Engineer: The target is a HigA family addiction module antidote protein from the Telluria group: MRTRLEEIHPGEILLAEFLQPLGLTISQLAQEIEVGQEVLATVVDRREAITADLAQRLGKRFKVSAQFWLNLQAEYDKRMLLGHLLP

The starting nanobody, numbered sequentially along its chain: QVQLQESGGGLVQAGGSLRLSCAASGSIGSVILWTWYRQAPGKQREWVATMESSGSTSYASSVEGRFTLSRDNAKNTVYLQMNSLKPEDTAVYYCNLFDLRGSYWGQGTQVTVSS

Here is the predicted structure of the unmutated complex.
Amino acid sequence: MRTRLEEIHPGEILLAEFLQPLGLTISQLAQEIEVGQEVLATVVDRREAITADLAQRLGKRFKVSAQFWLNLQAEYDKRMLLGHLLP
Amino acid sequence: QVQLQESGGGLVQAGGSLRLSCAASGSIGSVILWTWYRQAPGKQREWVATMESSGSTSYASSVEGRFTLSRDNAKNTVYLQMNSLKPEDTAVYYCNLFDLRGSYWGQGTQVTVSS
Repeated sequence: MRTRLEEIHPGEILLAEFLQPLGLTISQLAQEIEVGQEVLATVVDRREAITADLAQRLGKRFKVSAQFWLNLQAEYDKRMLLGHLLP
Repeated sequence: QVQLQESGGGLVQAGGSLRLSCAASGSIGSVILWTWYRQAPGKQREWVATMESSGSTSYASSVEGRFTLSRDNAKNTVYLQMNSLKPEDTAVYYCNLFDLRGSYWGQGTQVTVSS
């Protein structure tokens, strides 16, 4: 059974590479970067894209560029358009 | 599955240099990120540096200008060159690879910087 073709949403990277390894919750991060919990929750749940504003706040908090997050979003959007919109 | 092996740690005096290596083996997919983390005794793990698949790098402010991340694609290996080391850099350094299938961790390599 093959499920390995799922496209990686930037929210999965936020969860797996930043929240979990650093012991941060969505609630804690939302407070620290001054956004609503729902903004982060929808991104982590793959329901919303990372906006430019969120990318800047995440970049400041985690010391990666805002462009890092925007590049991840652009790659996700490209992969969803090119091959996986109709599974 | 992917196995990661860190190496290059050790004891060094303040001001010195070390080069850490992280070699990946096994069924490596399309790599999205290579990341170094570190964890000092009694402290939370912290992010150190990340390389995107494009080769673009980002660094924590505490190490920017002193640490350099590079990659050898033929060997599936990333390197962390650590210059101007300080006692506060003392930690276990962990390599992480993130690809389409998930996140993979090495066992860590100890770096100890004496004053």

Analyst: Every structure and binding outcome here is computed, not measured.

Engineer: Do F98I and S103D together leave the binder's affinity intact?

Analyst: No, predicted affinity drops. In CDR3, Phe98 packs against target Ile8, Ile13 and Glu17, and Ser103 hydrogen-bonds to that glutamate. The variant has no reliable pose. Aspartate may repel Glu17, or isoleucine may fit poorly; the pairing hides which.

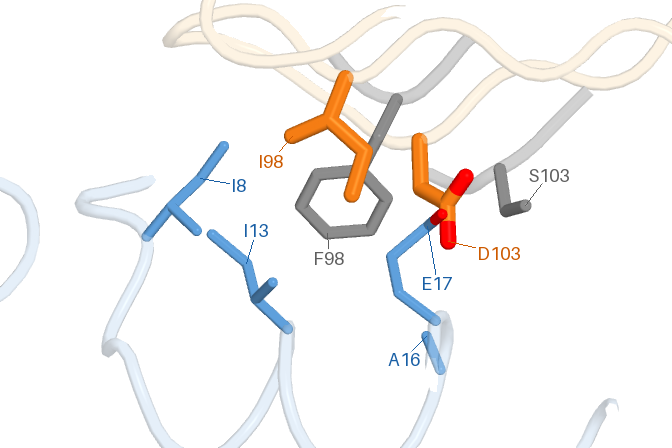
F98I and S103D by target Ile8, Ile13 and Glu17, with old side chains gray, new ones orange and target residues blue. In every panel, a dashed line is a polar contact in that particular model; the description keeps to bonds found in a majority of the models.

Engineer: What is the expected affinity change for S58R?

Analyst: A decrease. Ser58 in CDR2 only grazes target Lys63, Val64 and Ser65, and with arginine the model cannot place the binder confidently. Perhaps there is little room for a long side chain.

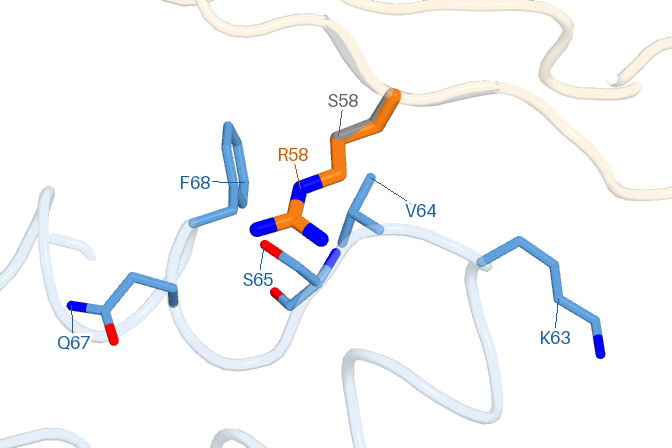
S58R, overlaid on the earlier pose, near target Lys63, Val64 and Ser65.

Engineer: What's the verdict on E52F?

Analyst: Unfavourable, with weaker predicted binding. Glu52 in CDR2 rests against target Phe68. An aromatic partner sounds plausible, but no dependable pose emerges, so the ring may be too bulky.

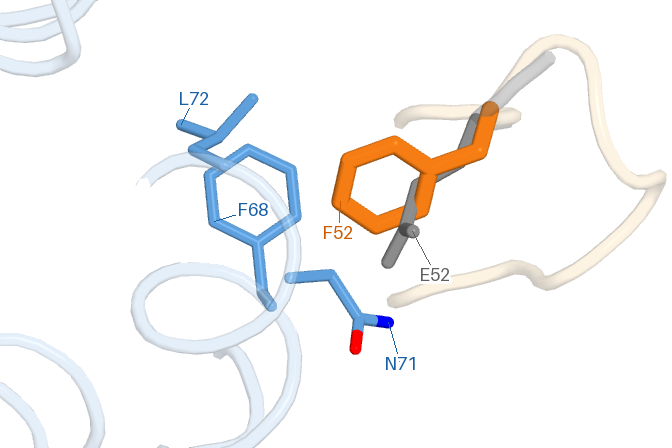
E52F near target Phe68, Asn71 and Leu72.

Engineer: I'm thinking about L33V. Worth it?

Analyst: Not for binding; little change is expected. This CDR1 residue packs on target Phe68 either way. Binder Ile32 gains contact with target Phe68 and Leu72, and binder Glu52 bonds to the target's Ser65 backbone, perhaps offsetting the shorter side chain. The starting design remains the incumbent.

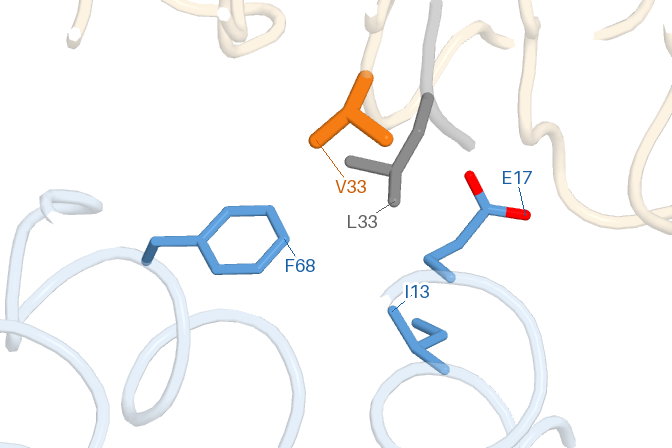
L33V near target Ile13, Glu17 and Phe68.

Engineer: Does S103T leave affinity intact?

Analyst: Predicted affinity actually increases. Threonine keeps the hydrogen bond to target Glu17, and its methyl may steady the loop. Binder Ile32, Leu33 and Glu52 gain packing on target Phe68, Phe18 and Val64 respectively, though binder Phe98 loses target Ile8. This becomes the incumbent.

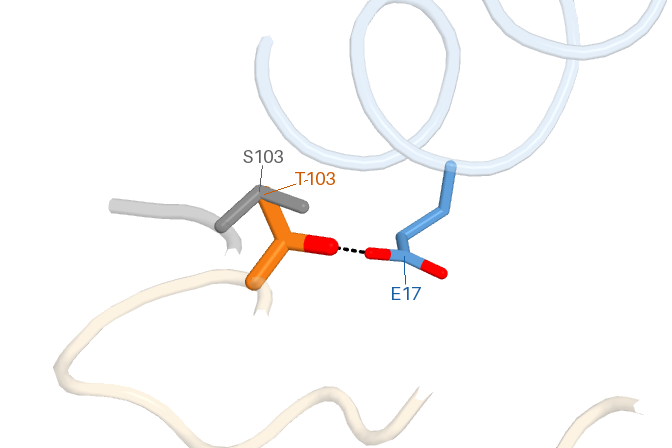
S103T beside target Glu17.

Engineer: What affinity change is expected for L33I with Y59W?

Analyst: A decrease. Leu33 reaches target Phe18 and Phe68, isoleucine only Phe68. In CDR2, Tyr59's backbone hydrogen bond to target Lys63 gives way to a glancing contact. Either loss could matter, despite new packing between binder Thr103 and target Glu17.

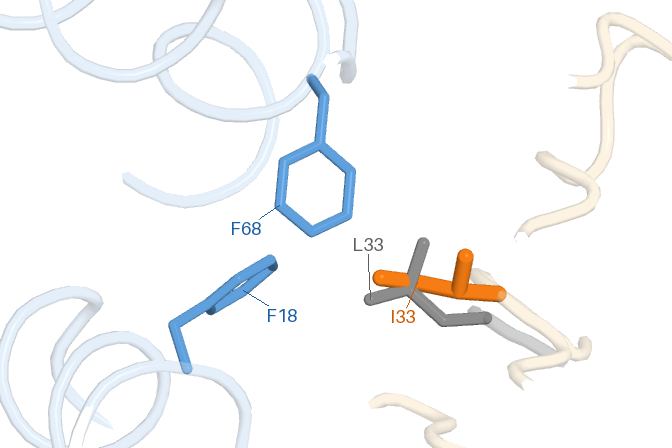
L33I near target Phe18 and Phe68.

Engineer: What's the verdict on S58P plus N96L?

Analyst: Very unfavourable: predicted binding is far weaker, with no trustworthy pose. In the incumbent, Ser58 packs on target Lys63 and hydrogen-bonds to its backbone, while Asn96 in CDR3 skims target Glu17. Proline cannot donate that bond, but the leucine may also contribute.

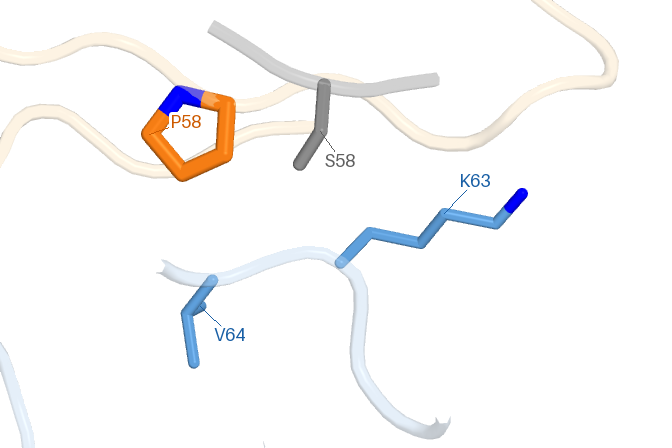
S58P near target Lys63 and Val64.

Engineer: Would I32L with L100G be worth it?

Analyst: Probably, yes; a gain in binding is predicted. Position 32 loosens from packing on target Phe68 to brushing it and Leu72. In CDR3, Leu100 grazes target Ile8 and Arg79, glycine only Ile8. Binder Phe98 gains packing on target Phe68, so the loops may settle better. Both changes join the incumbent, their separate effects unknown.

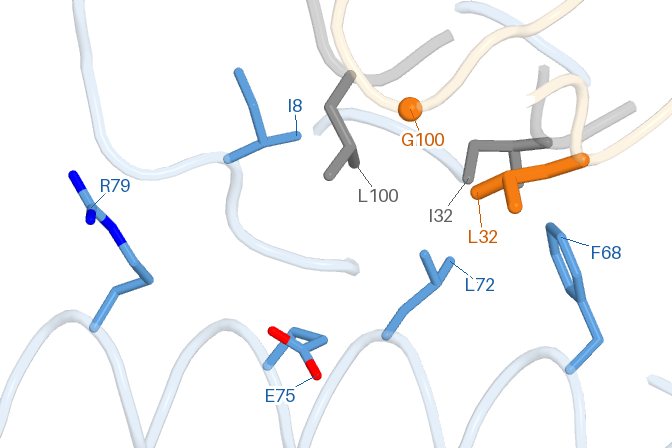
I32L and L100G near target Ile8, Phe68, Leu72 and Arg79.

Engineer: Does affinity survive L33I with F98P?

Analyst: No, predicted affinity drops steeply, and the pose becomes uncertain. Leu33 covers target Phe18 and Phe68, while Phe98 spans target Ile13, Glu17, Phe68 and Leu72. Both changes disturb this largely hydrophobic patch, and proline may also distort CDR3.

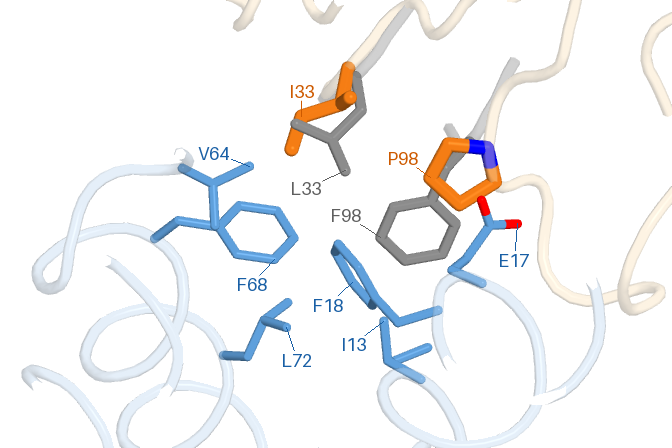
F98P and L33I, overlaid on the earlier pose, near target Ile13, Phe18 and Phe68.

Engineer: What is the expected affinity change for S56A?

Analyst: None to speak of. Neither serine nor alanine at this CDR2 position touches the target consistently, so the hydroxyl seems dispensable. The incumbent stays.

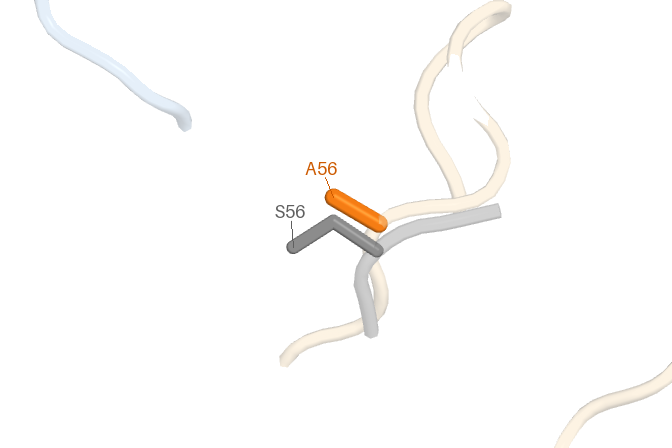
S56A, with no target residue close enough to draw.

Engineer: And the verdict on S58Q with T103D?

Analyst: Strongly unfavourable, with much weaker predicted binding and no credible pose. The pair removes the hydroxyl groups that bond to the target's Lys63 backbone and Glu17. Aspartate again brings like charges together, though it is never tested alone.

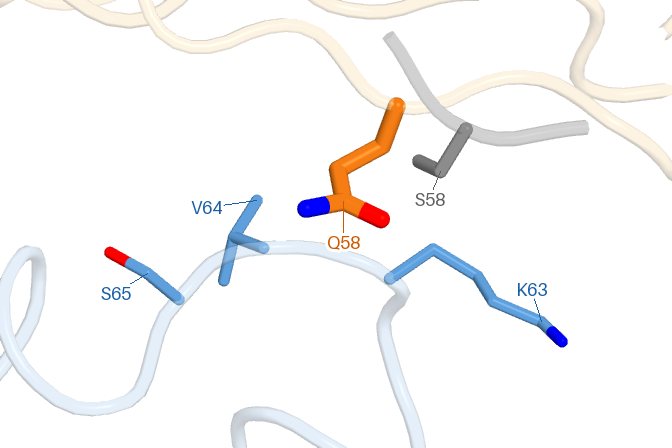
S58Q near target Lys63, Val64 and Ser65.

Engineer: I'm considering S58K by itself. Worth it?

Analyst: Probably not; binding is predicted to fall sharply. Lysine still packs against target Lys63, but serine's hydrogen bond to that backbone disappears. A short hydroxyl side chain appears to suit this spot, and neighbouring positive charges may add a penalty.

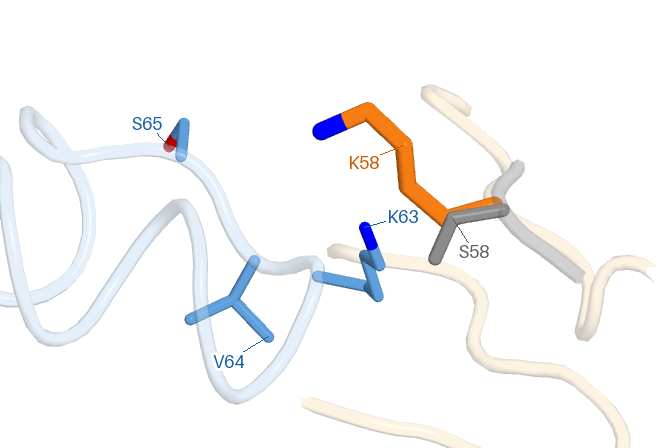
S58K near target Lys63, Val64 and Ser65.

Engineer: Do V31I and F98L leave affinity intact?

Analyst: Better than intact: predicted affinity rises. Position 31 in CDR1 has no lasting target contact before or after. Leu98 keeps phenylalanine's packing on target Ile13, Glu17 and Phe68 but gives up Leu72. Leucine may fit more comfortably, though the pair shares the credit. Both carry forward.

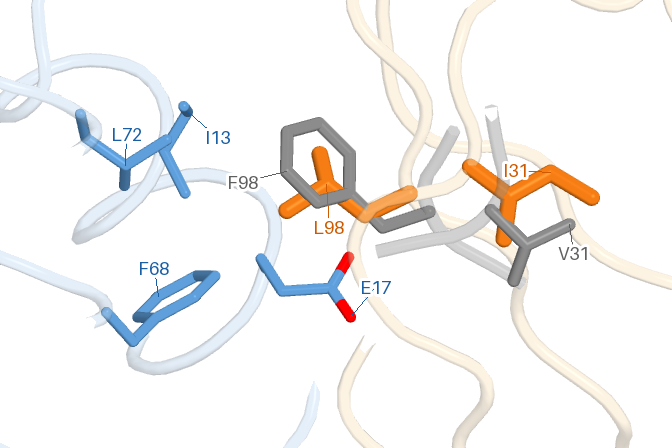
F98L and V31I, with target Ile13, Glu17, Phe68 and Leu72.

Engineer: What affinity change should I expect from L32D with L33I?

Analyst: A large predicted decrease, with no convincing pose. Leu32 lightly touches target Phe68 and Leu72, and Leu33 packs on target Phe18 and Phe68. A charge beside that greasy surface could be costly, as could isoleucine's different branching.

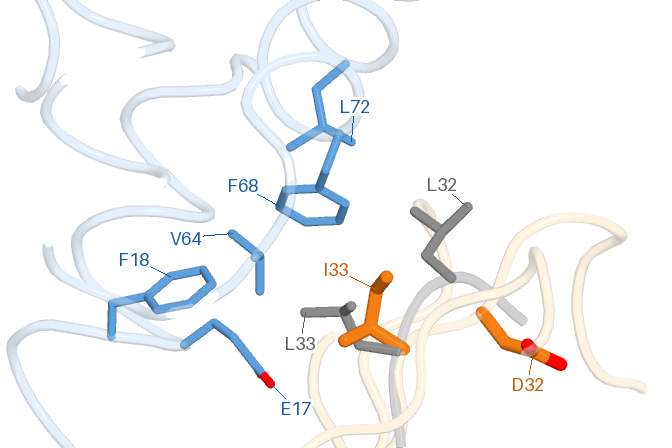
L33I and L32D, overlaid on the earlier pose, near target Phe18, Phe68 and Leu72.

Engineer: What's the verdict on S58D with L98F?

Analyst: Unfavourable; modelled binding weakens. Aspartate packs on target Lys63 but cannot donate serine's bond to the backbone, and the opposite charges do not rescue the pair. Phe98 regains target Leu72, yet it also undoes part of an earlier gain, so either change could be responsible.

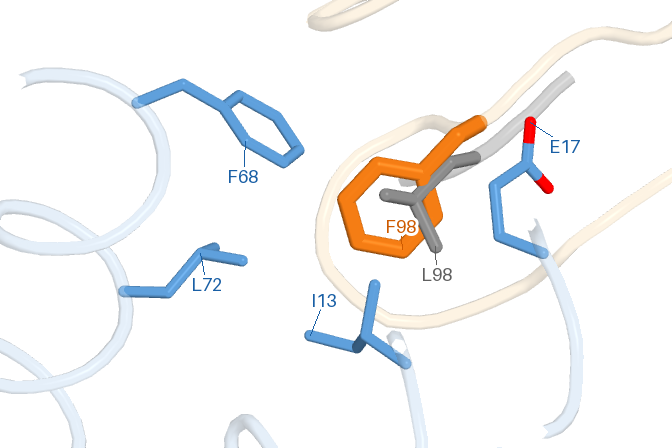
L98F near target Ile13, Glu17, Phe68 and Leu72.

Engineer: How about Y104N? Worth it?

Analyst: Probably, yes. Binding is predicted to improve, and this becomes the incumbent. Neither tyrosine nor asparagine at this CDR3 position has a steady target contact, so the contacts do not explain the gain.

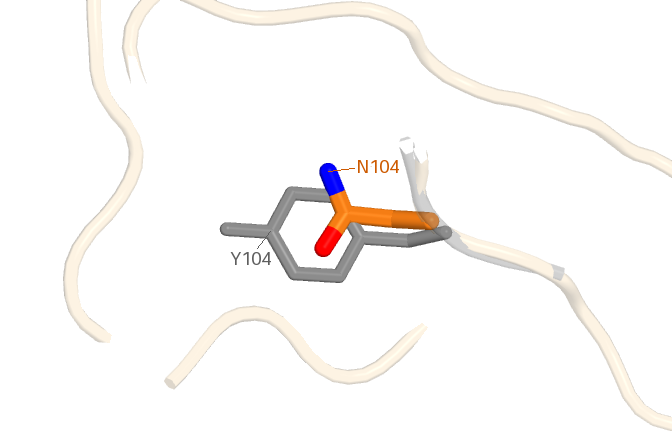
Y104N, with no target residue close enough to draw.

Engineer: Does T35I leave affinity intact?

Analyst: Yes, predicted affinity is about the same. Thr35 in CDR1 brushes target Glu17, whereas isoleucine packs on target Phe18, and binder Thr103 adds packing on Glu17. The extra contact brings no clear benefit, so threonine stays.

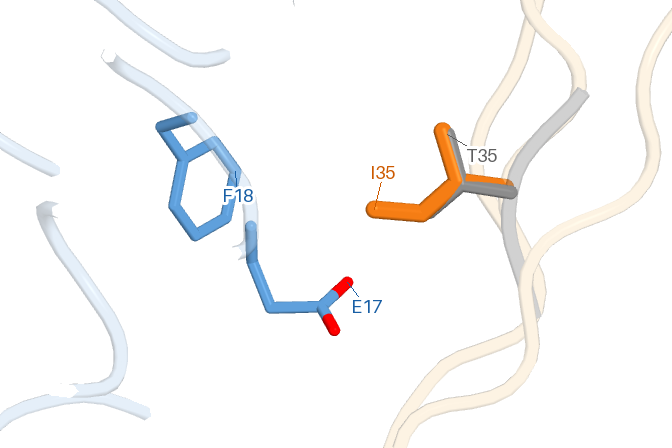
T35I near target Glu17 and Phe18.

Engineer: What is the expected affinity change for L33V on this incumbent?

Analyst: A large decrease. Leu33 now reaches target Phe18, Val64 and Phe68, and valine keeps only Phe68. The same change is neutral in the starting design, where leucine packs on Phe68 alone. Its length seems to matter once those other contacts form.

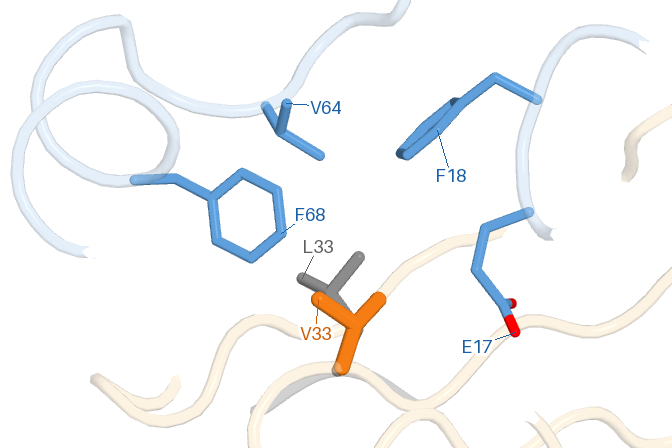
L33V near target Phe18, Val64 and Phe68.

Engineer: Which design comes out best overall?

Analyst: The one carrying V31I, I32L, F98L, L100G, S103T and Y104N. It has a confidently modelled interface and is predicted to bind far better than the start.

Its sequence is: QVQLQESGGGLVQAGGSLRLSCAASGSIGSILLWTWYRQAPGKQREWVATMESSGSTSYASSVEGRFTLSRDNAKNTVYLQMNSLKPEDTAVYYCNLLDGRGTNWGQGTQVTVSS

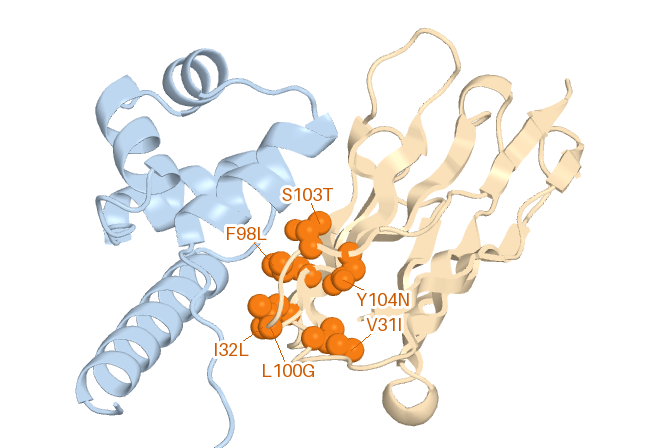
The final complex, target pale blue and binder pale orange, with side chains that differ from the start as orange spheres.

Engineer: So what does this target want from a binder?

Analyst: The predictions favour hydrophobic side chains of the right shape over target Ile13, Phe18, Val64 and Phe68. Leucine serves at binder positions 33 and 98, though the evidence at 98 comes from paired changes.

They also favour small hydroxyl donors: binder Thr103 for target Glu17, and binder Ser58 for the target's Lys63 backbone. Binder Tyr59 adds a backbone bond to Lys63, and binder Glu52 hydrogen-bonds to target Ser65.

The framework contributes too, although its contacts go untested. Binder Tyr37 bonds to the target's Glu17 backbone and packs on Pro21 and Leu22. Binder Arg45 and Trp105 also meet target Pro21, and binder Trp47 lies against target Lys63. In CDR3, Arg101 packs on target Glu6.

The predictions argue against replacing the binder's Ser58, shortening Leu33 once it is fully engaged, or putting phenylalanine at 52. Judging only from pairs, they also discourage aspartate at 32 or 103, isoleucine at 33, and proline or isoleucine at 98.